# Substitutions in a minibinder against a DUF3298 domain-containing protein

Target sequence: MRNLEFEIHPFDQAFYIESLLKKTHSVLNDAKSLNKFWMKRNYHCKNDDMILDLFENIILNAGGVSRFFWPSSKKVHYKIRGKKLREVYEINDSNVLKNRDMRNHIEHFDEKLDDFLKEFSTWKVTRKYVGPLTFVDDNRTFFRAYFYDKDIFKIFNVEYEMEPIIAEIRRIHEILLQQQKNGSRF

Starting binder: MSEEEKEVFDNFRPIFDRVAEKLGPEGRKELEEIFSEFLKEVKDSLKDPNMNVQARMAKYFRKFFERQ

The 68-residue binder met the DUF3298 domain-containing protein mainly through binder helices 1 and 3. The target site comprised a hydrophobic patch (Trp38, Met39, Phe135, Tyr148) and polar groups including Asn35, Lys150, Glu163 and Arg170. All structures and binding outcomes were computed predictions, not measurements. Each variant was made from, and compared with, the best design so far, termed the baseline.

## p.Met51Leu

Predicted binding by this variant far surpassed that of the starting design. Binder loop residue 51 kept its backbone hydrogen bond to target Asn35, and leucine added packing against target Met39. Binder Val19 also gained contact with target Pro132. The extra nonpolar contact may explain the gain, and the variant became the baseline.

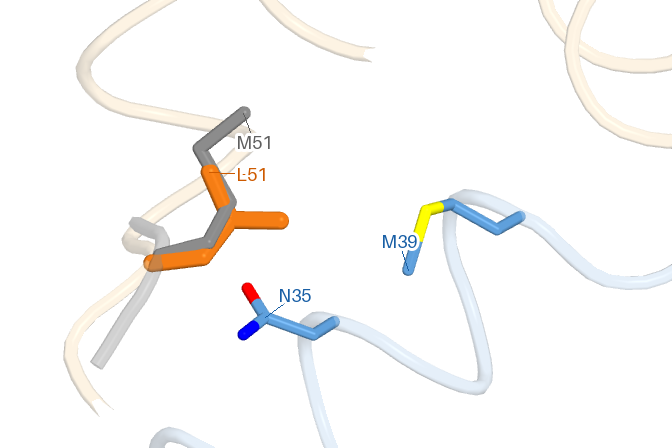
p.Met51Leu beside target Asn35 and Met39, with the old side chain gray, the new one orange and target residues blue. These views use one predicted model apiece and draw its polar contacts as dashes; the text counts only contacts that most of the models share.

## p.Val19Ala and p.Asn52His

This variant was expected to bind far more weakly than the baseline. In the binder loop, His52 formed new hydrogen bonds to target Glu163 and Arg170. In helix 1, however, alanine only grazed target Pro132 and Phe135, where valine had packed. That loss may have outweighed the polar gains, although neither substitution was tested alone. Both were dropped.

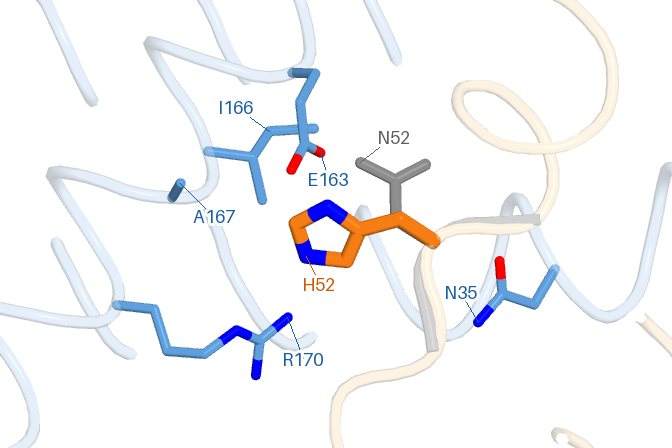
p.Asn52His with target Asn35, Glu163, Ile166 and Arg170.

## p.Pro14Ile, p.Met57Gln, p.Ala58Ile and p.Phe65Ile

Following these substitutions, modelled binding was much weaker, and the baseline stood. The binder could not be placed reliably, so its new contacts were unknown. In helix 3, Met57 had rested on target Trp38 and Tyr148, and Ala58 against target Lys150 and Asp151. Polarity at the first position or bulk at the second may have disrupted the fit.

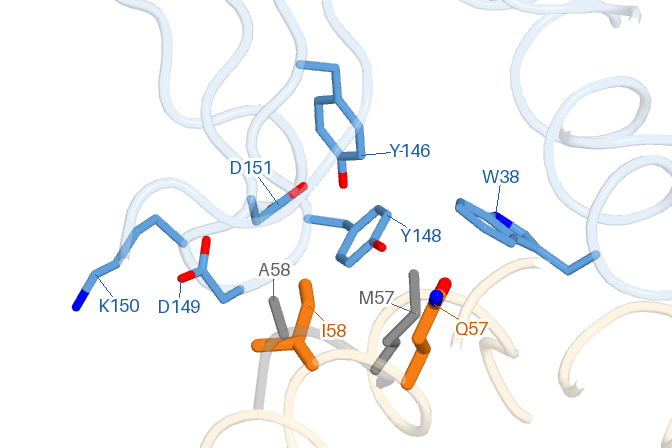
p.Ala58Ile and p.Met57Gln with target Trp38, Tyr148, Lys150 and Asp151.

## p.Glu7Asp, p.Phe12Tyr, p.Gln54Val and p.Ala58Val

After these substitutions, predicted affinity was far lower, and none was kept. No dependable binding geometry emerged. Valine could not supply the side-chain hydrogen bonding available to binder Gln54, a partner of target Trp38, and binder Ala58 was again enlarged. Either could have contributed, as could the two helix 1 changes.

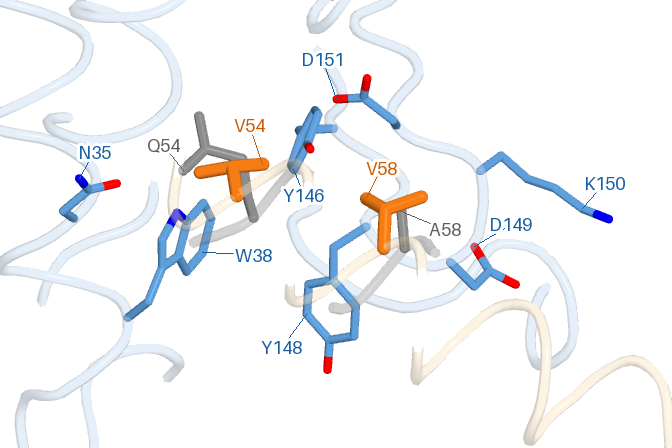
p.Gln54Val and p.Ala58Val with target Trp38, Tyr146, Lys150 and Asp151.

## p.Val8Ile and p.Phe65Glu

This variant was predicted to bind better and became the baseline. In binder helix 3, Glu65 traded phenylalanine's packing against target Thr134 and Phe135 for a hydrogen bond to Thr134 and a salt bridge to target Lys150. These plausibly outweighed repulsion from nearby target Asp149. Binder Ile8, like valine, only brushed target Met39, but its contribution was not isolated.

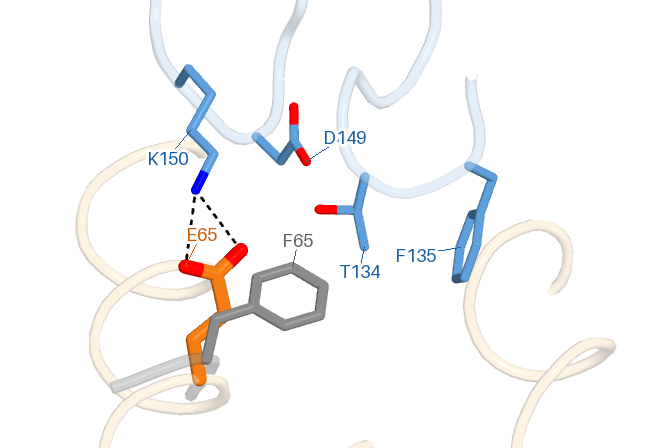
p.Phe65Glu with target Thr134, Phe135, Asp149 and Lys150.

## p.Ile15Pro

With this substitution, the binder was expected to underperform the baseline by a wide margin. Binder Ile15 had lain against target Trp38 and Tyr148, whereas proline met target Pro132. Other helix 1 contacts shifted, and binder Asn11 lost its hydrogen bond to the target Met39 backbone. Proline lacks a backbone amide hydrogen and may have unsettled the helix in this sequence context. The baseline was retained.

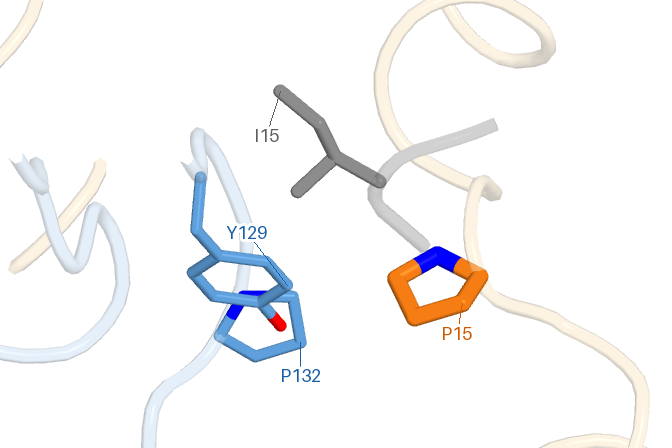
p.Ile15Pro with target Tyr129 and Pro132, the old binder superposed on the new pose.

## p.Asn11Glu, p.Phe12Glu, p.Val53Phe and p.Phe61Tyr

Computed binding trailed far behind that of the baseline, and the variant was discarded. Its position on the target was uncertain. Binder Asn11, Phe12 and Val53 had all contacted target Met39, so two new negative charges and a bulky ring may have suited that nonpolar surface poorly.

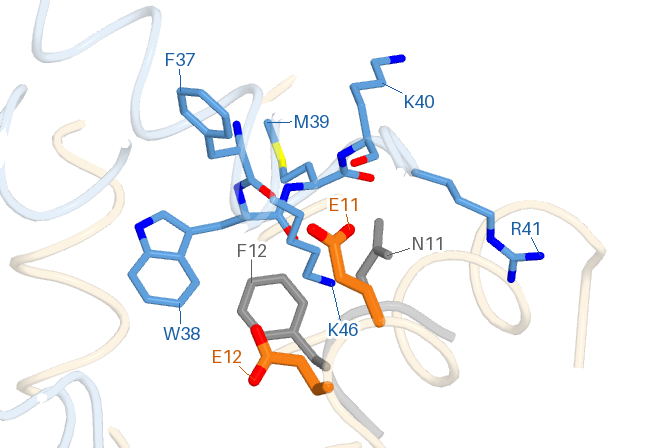
p.Asn11Glu and p.Phe12Glu near target Trp38, Met39, Lys40 and Arg41, the variant superposed on the earlier pose.

## p.Asp10Lys

This variant was expected to bind more weakly and was not adopted. Binder Asp10, in helix 1, had marginal contact with target Arg41, while lysine had no persistent partner. Reversing the charge near that arginine may have been unfavorable, but such slight contact offered little explanation.

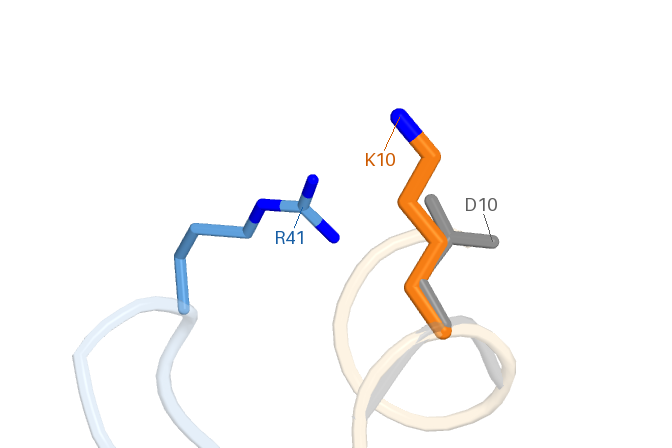
p.Asp10Lys with target Arg41.

## p.Val53Tyr

Following this substitution, the binder was predicted to bind much more weakly, and valine was retained. In helix 3, Val53 had nestled against target Asn35, Trp38 and Met39, its backbone hydrogen-bonded to Asn35. Tyrosine yielded no reliable complex, suggesting that the space could not accommodate a large ring.

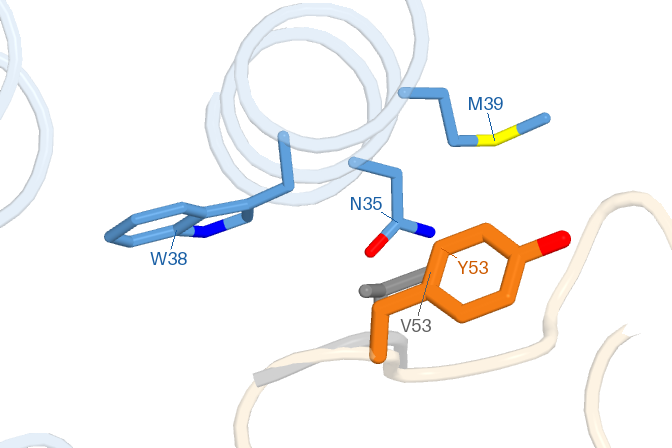
p.Val53Tyr with target Asn35, Trp38 and Met39.

## p.Phe12Leu, p.Ile15Pro, p.Lys22His and p.Gln54Ser

After these substitutions, computed affinity was higher, and all four entered the baseline. Binder Leu12 kept contact with target Trp38 but not Met39, which binder Leu46 now met. Binder His22, like lysine, lay against target Phe135. Binder Ser54 preserved the hydrogen bond to target Trp38 while giving up glutamine's packing.

This time, binder Pro15 stayed against target Trp38 and Tyr148 and added a backbone hydrogen bond to Tyr148. The accompanying changes may have accommodated a proline that had fared badly alone, but no single substitution could be credited.

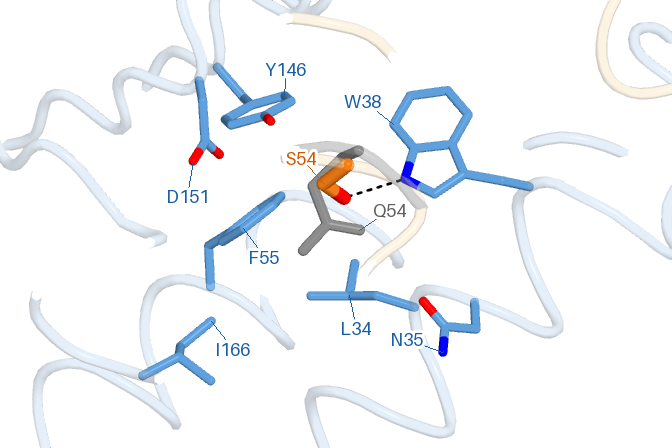
p.Gln54Ser with target Leu34, Trp38, Phe55 and Tyr146.

## p.Asn50Ala and p.Arg67Gln

With this pair, the binder was predicted to track the baseline closely, and neither was kept. Binder loop residue 50 lost its hydrogen bond to target Arg170 but still packed there, suggesting that the bond added little. Binder residue 67 had no lasting target contact in either form.

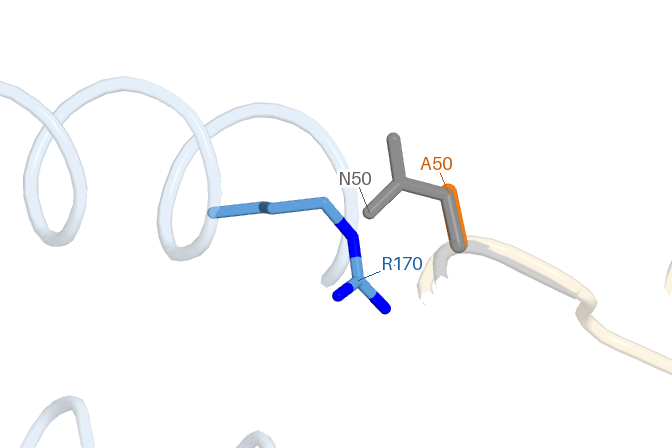
p.Asn50Ala with target Arg170.

## p.Glu21Lys

Modelled binding resembled that of the baseline, which was retained. Neither side chain at this helix 1 position engaged the target consistently. Binder Ile8 lost its packing against target Met39 without evident cost.

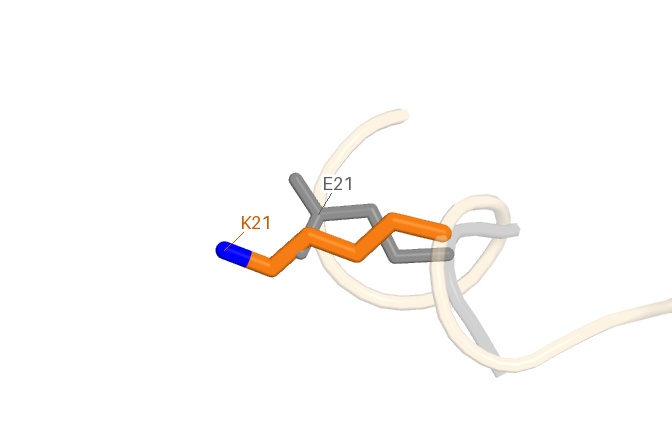
p.Glu21Lys, with no target residue near enough to draw.

## p.Pro25Glu

This variant was expected to bind about as tightly as the baseline and was not carried forward. Binder residue 25, in helix 2, lay outside the interface before and after, which probably explained its tolerance.

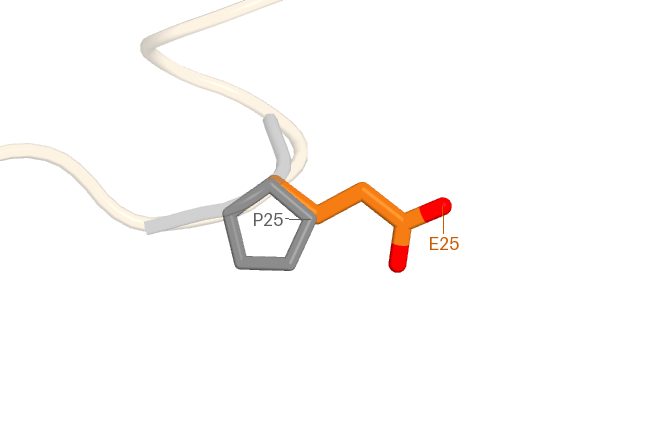
p.Pro25Glu, with no target residue in drawing range.

## p.Pro14Thr, p.Arg18Val, p.Leu51Phe and p.Ala55Arg

Following these substitutions, predicted binding was far weaker, and the set was dropped. Binder Thr14 gained contact with target Arg41, and binder Arg55 formed a salt bridge with target Glu163. However, binder Val18 lacked arginine's hydrogen bond to the target Val130 backbone. In the binder loop, Phe51 kept the backbone bond to target Asn35, but Leu46 no longer packed against target Met39. These losses may have dominated, though their separate effects were unresolved.

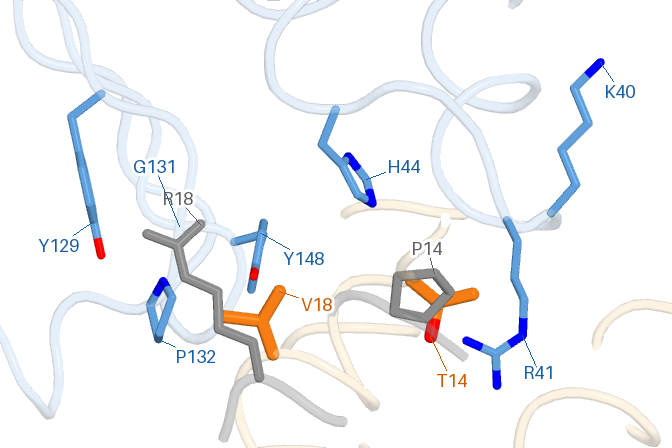
p.Arg18Val and p.Pro14Thr with target Arg41, Tyr129, Pro132 and Tyr148.

## p.Asp10Lys, repeated

On the updated baseline, this substitution left predicted affinity about the same and was not kept. Neither aspartate nor lysine now held a target contact. The earlier penalty may therefore have depended on proximity to target Arg41.

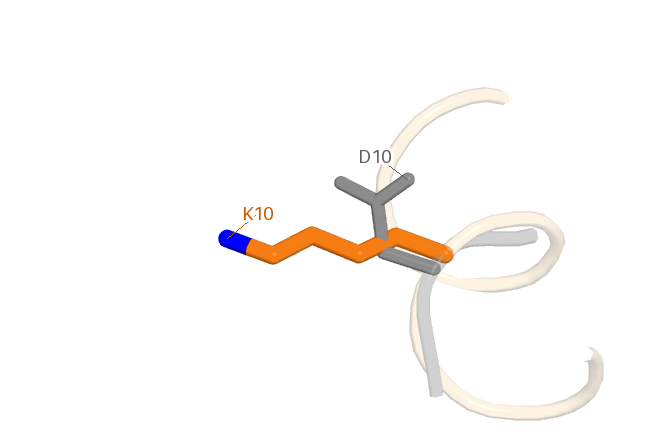
p.Asp10Lys, with no target residue close enough to show.

## What the target favored

The best design carried p.Val8Ile, p.Phe12Leu, p.Ile15Pro, p.Lys22His, p.Met51Leu, p.Gln54Ser and p.Phe65Glu. Its interface was confidently modelled, and its predicted binding far exceeded that of the start.

Final binder: MSEEEKEIFDNLRPPFDRVAEHLGPEGRKELEEIFSEFLKEVKDSLKDPNLNVSARMAKYFRKFEERQ

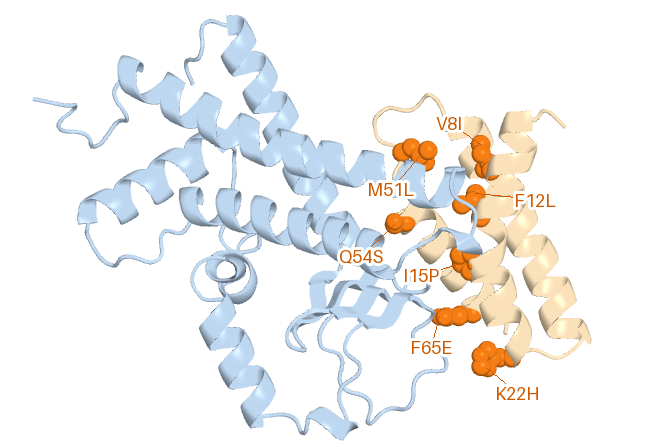
The final complex, with the target pale blue, the binder pale orange and substituted side chains as orange spheres.

The predictions favored nonpolar coverage of target Trp38, Met39 and Tyr148, supplied by binder Leu12, Pro15, Leu46, Val53, Met57 and Phe61, with binder Val19 against target Pro132 and Phe135. Leucine was strongly preferred to methionine at binder position 51. The favored polar arrangement linked binder Arg18 to the target Val130 backbone, binder Ser54 to target Trp38, and binder Glu65 to target Thr134 and Lys150. Binder Asn11 and the backbone at positions 51 and 53 added further hydrogen bonds.

The predictions disfavored a large ring at binder position 53 and proline at 15 without its accompanying substitutions. Combined variants suggested, less directly, avoiding bulk at 58, charge at 12, polarity at 57 and shorter side chains at 18 or 19.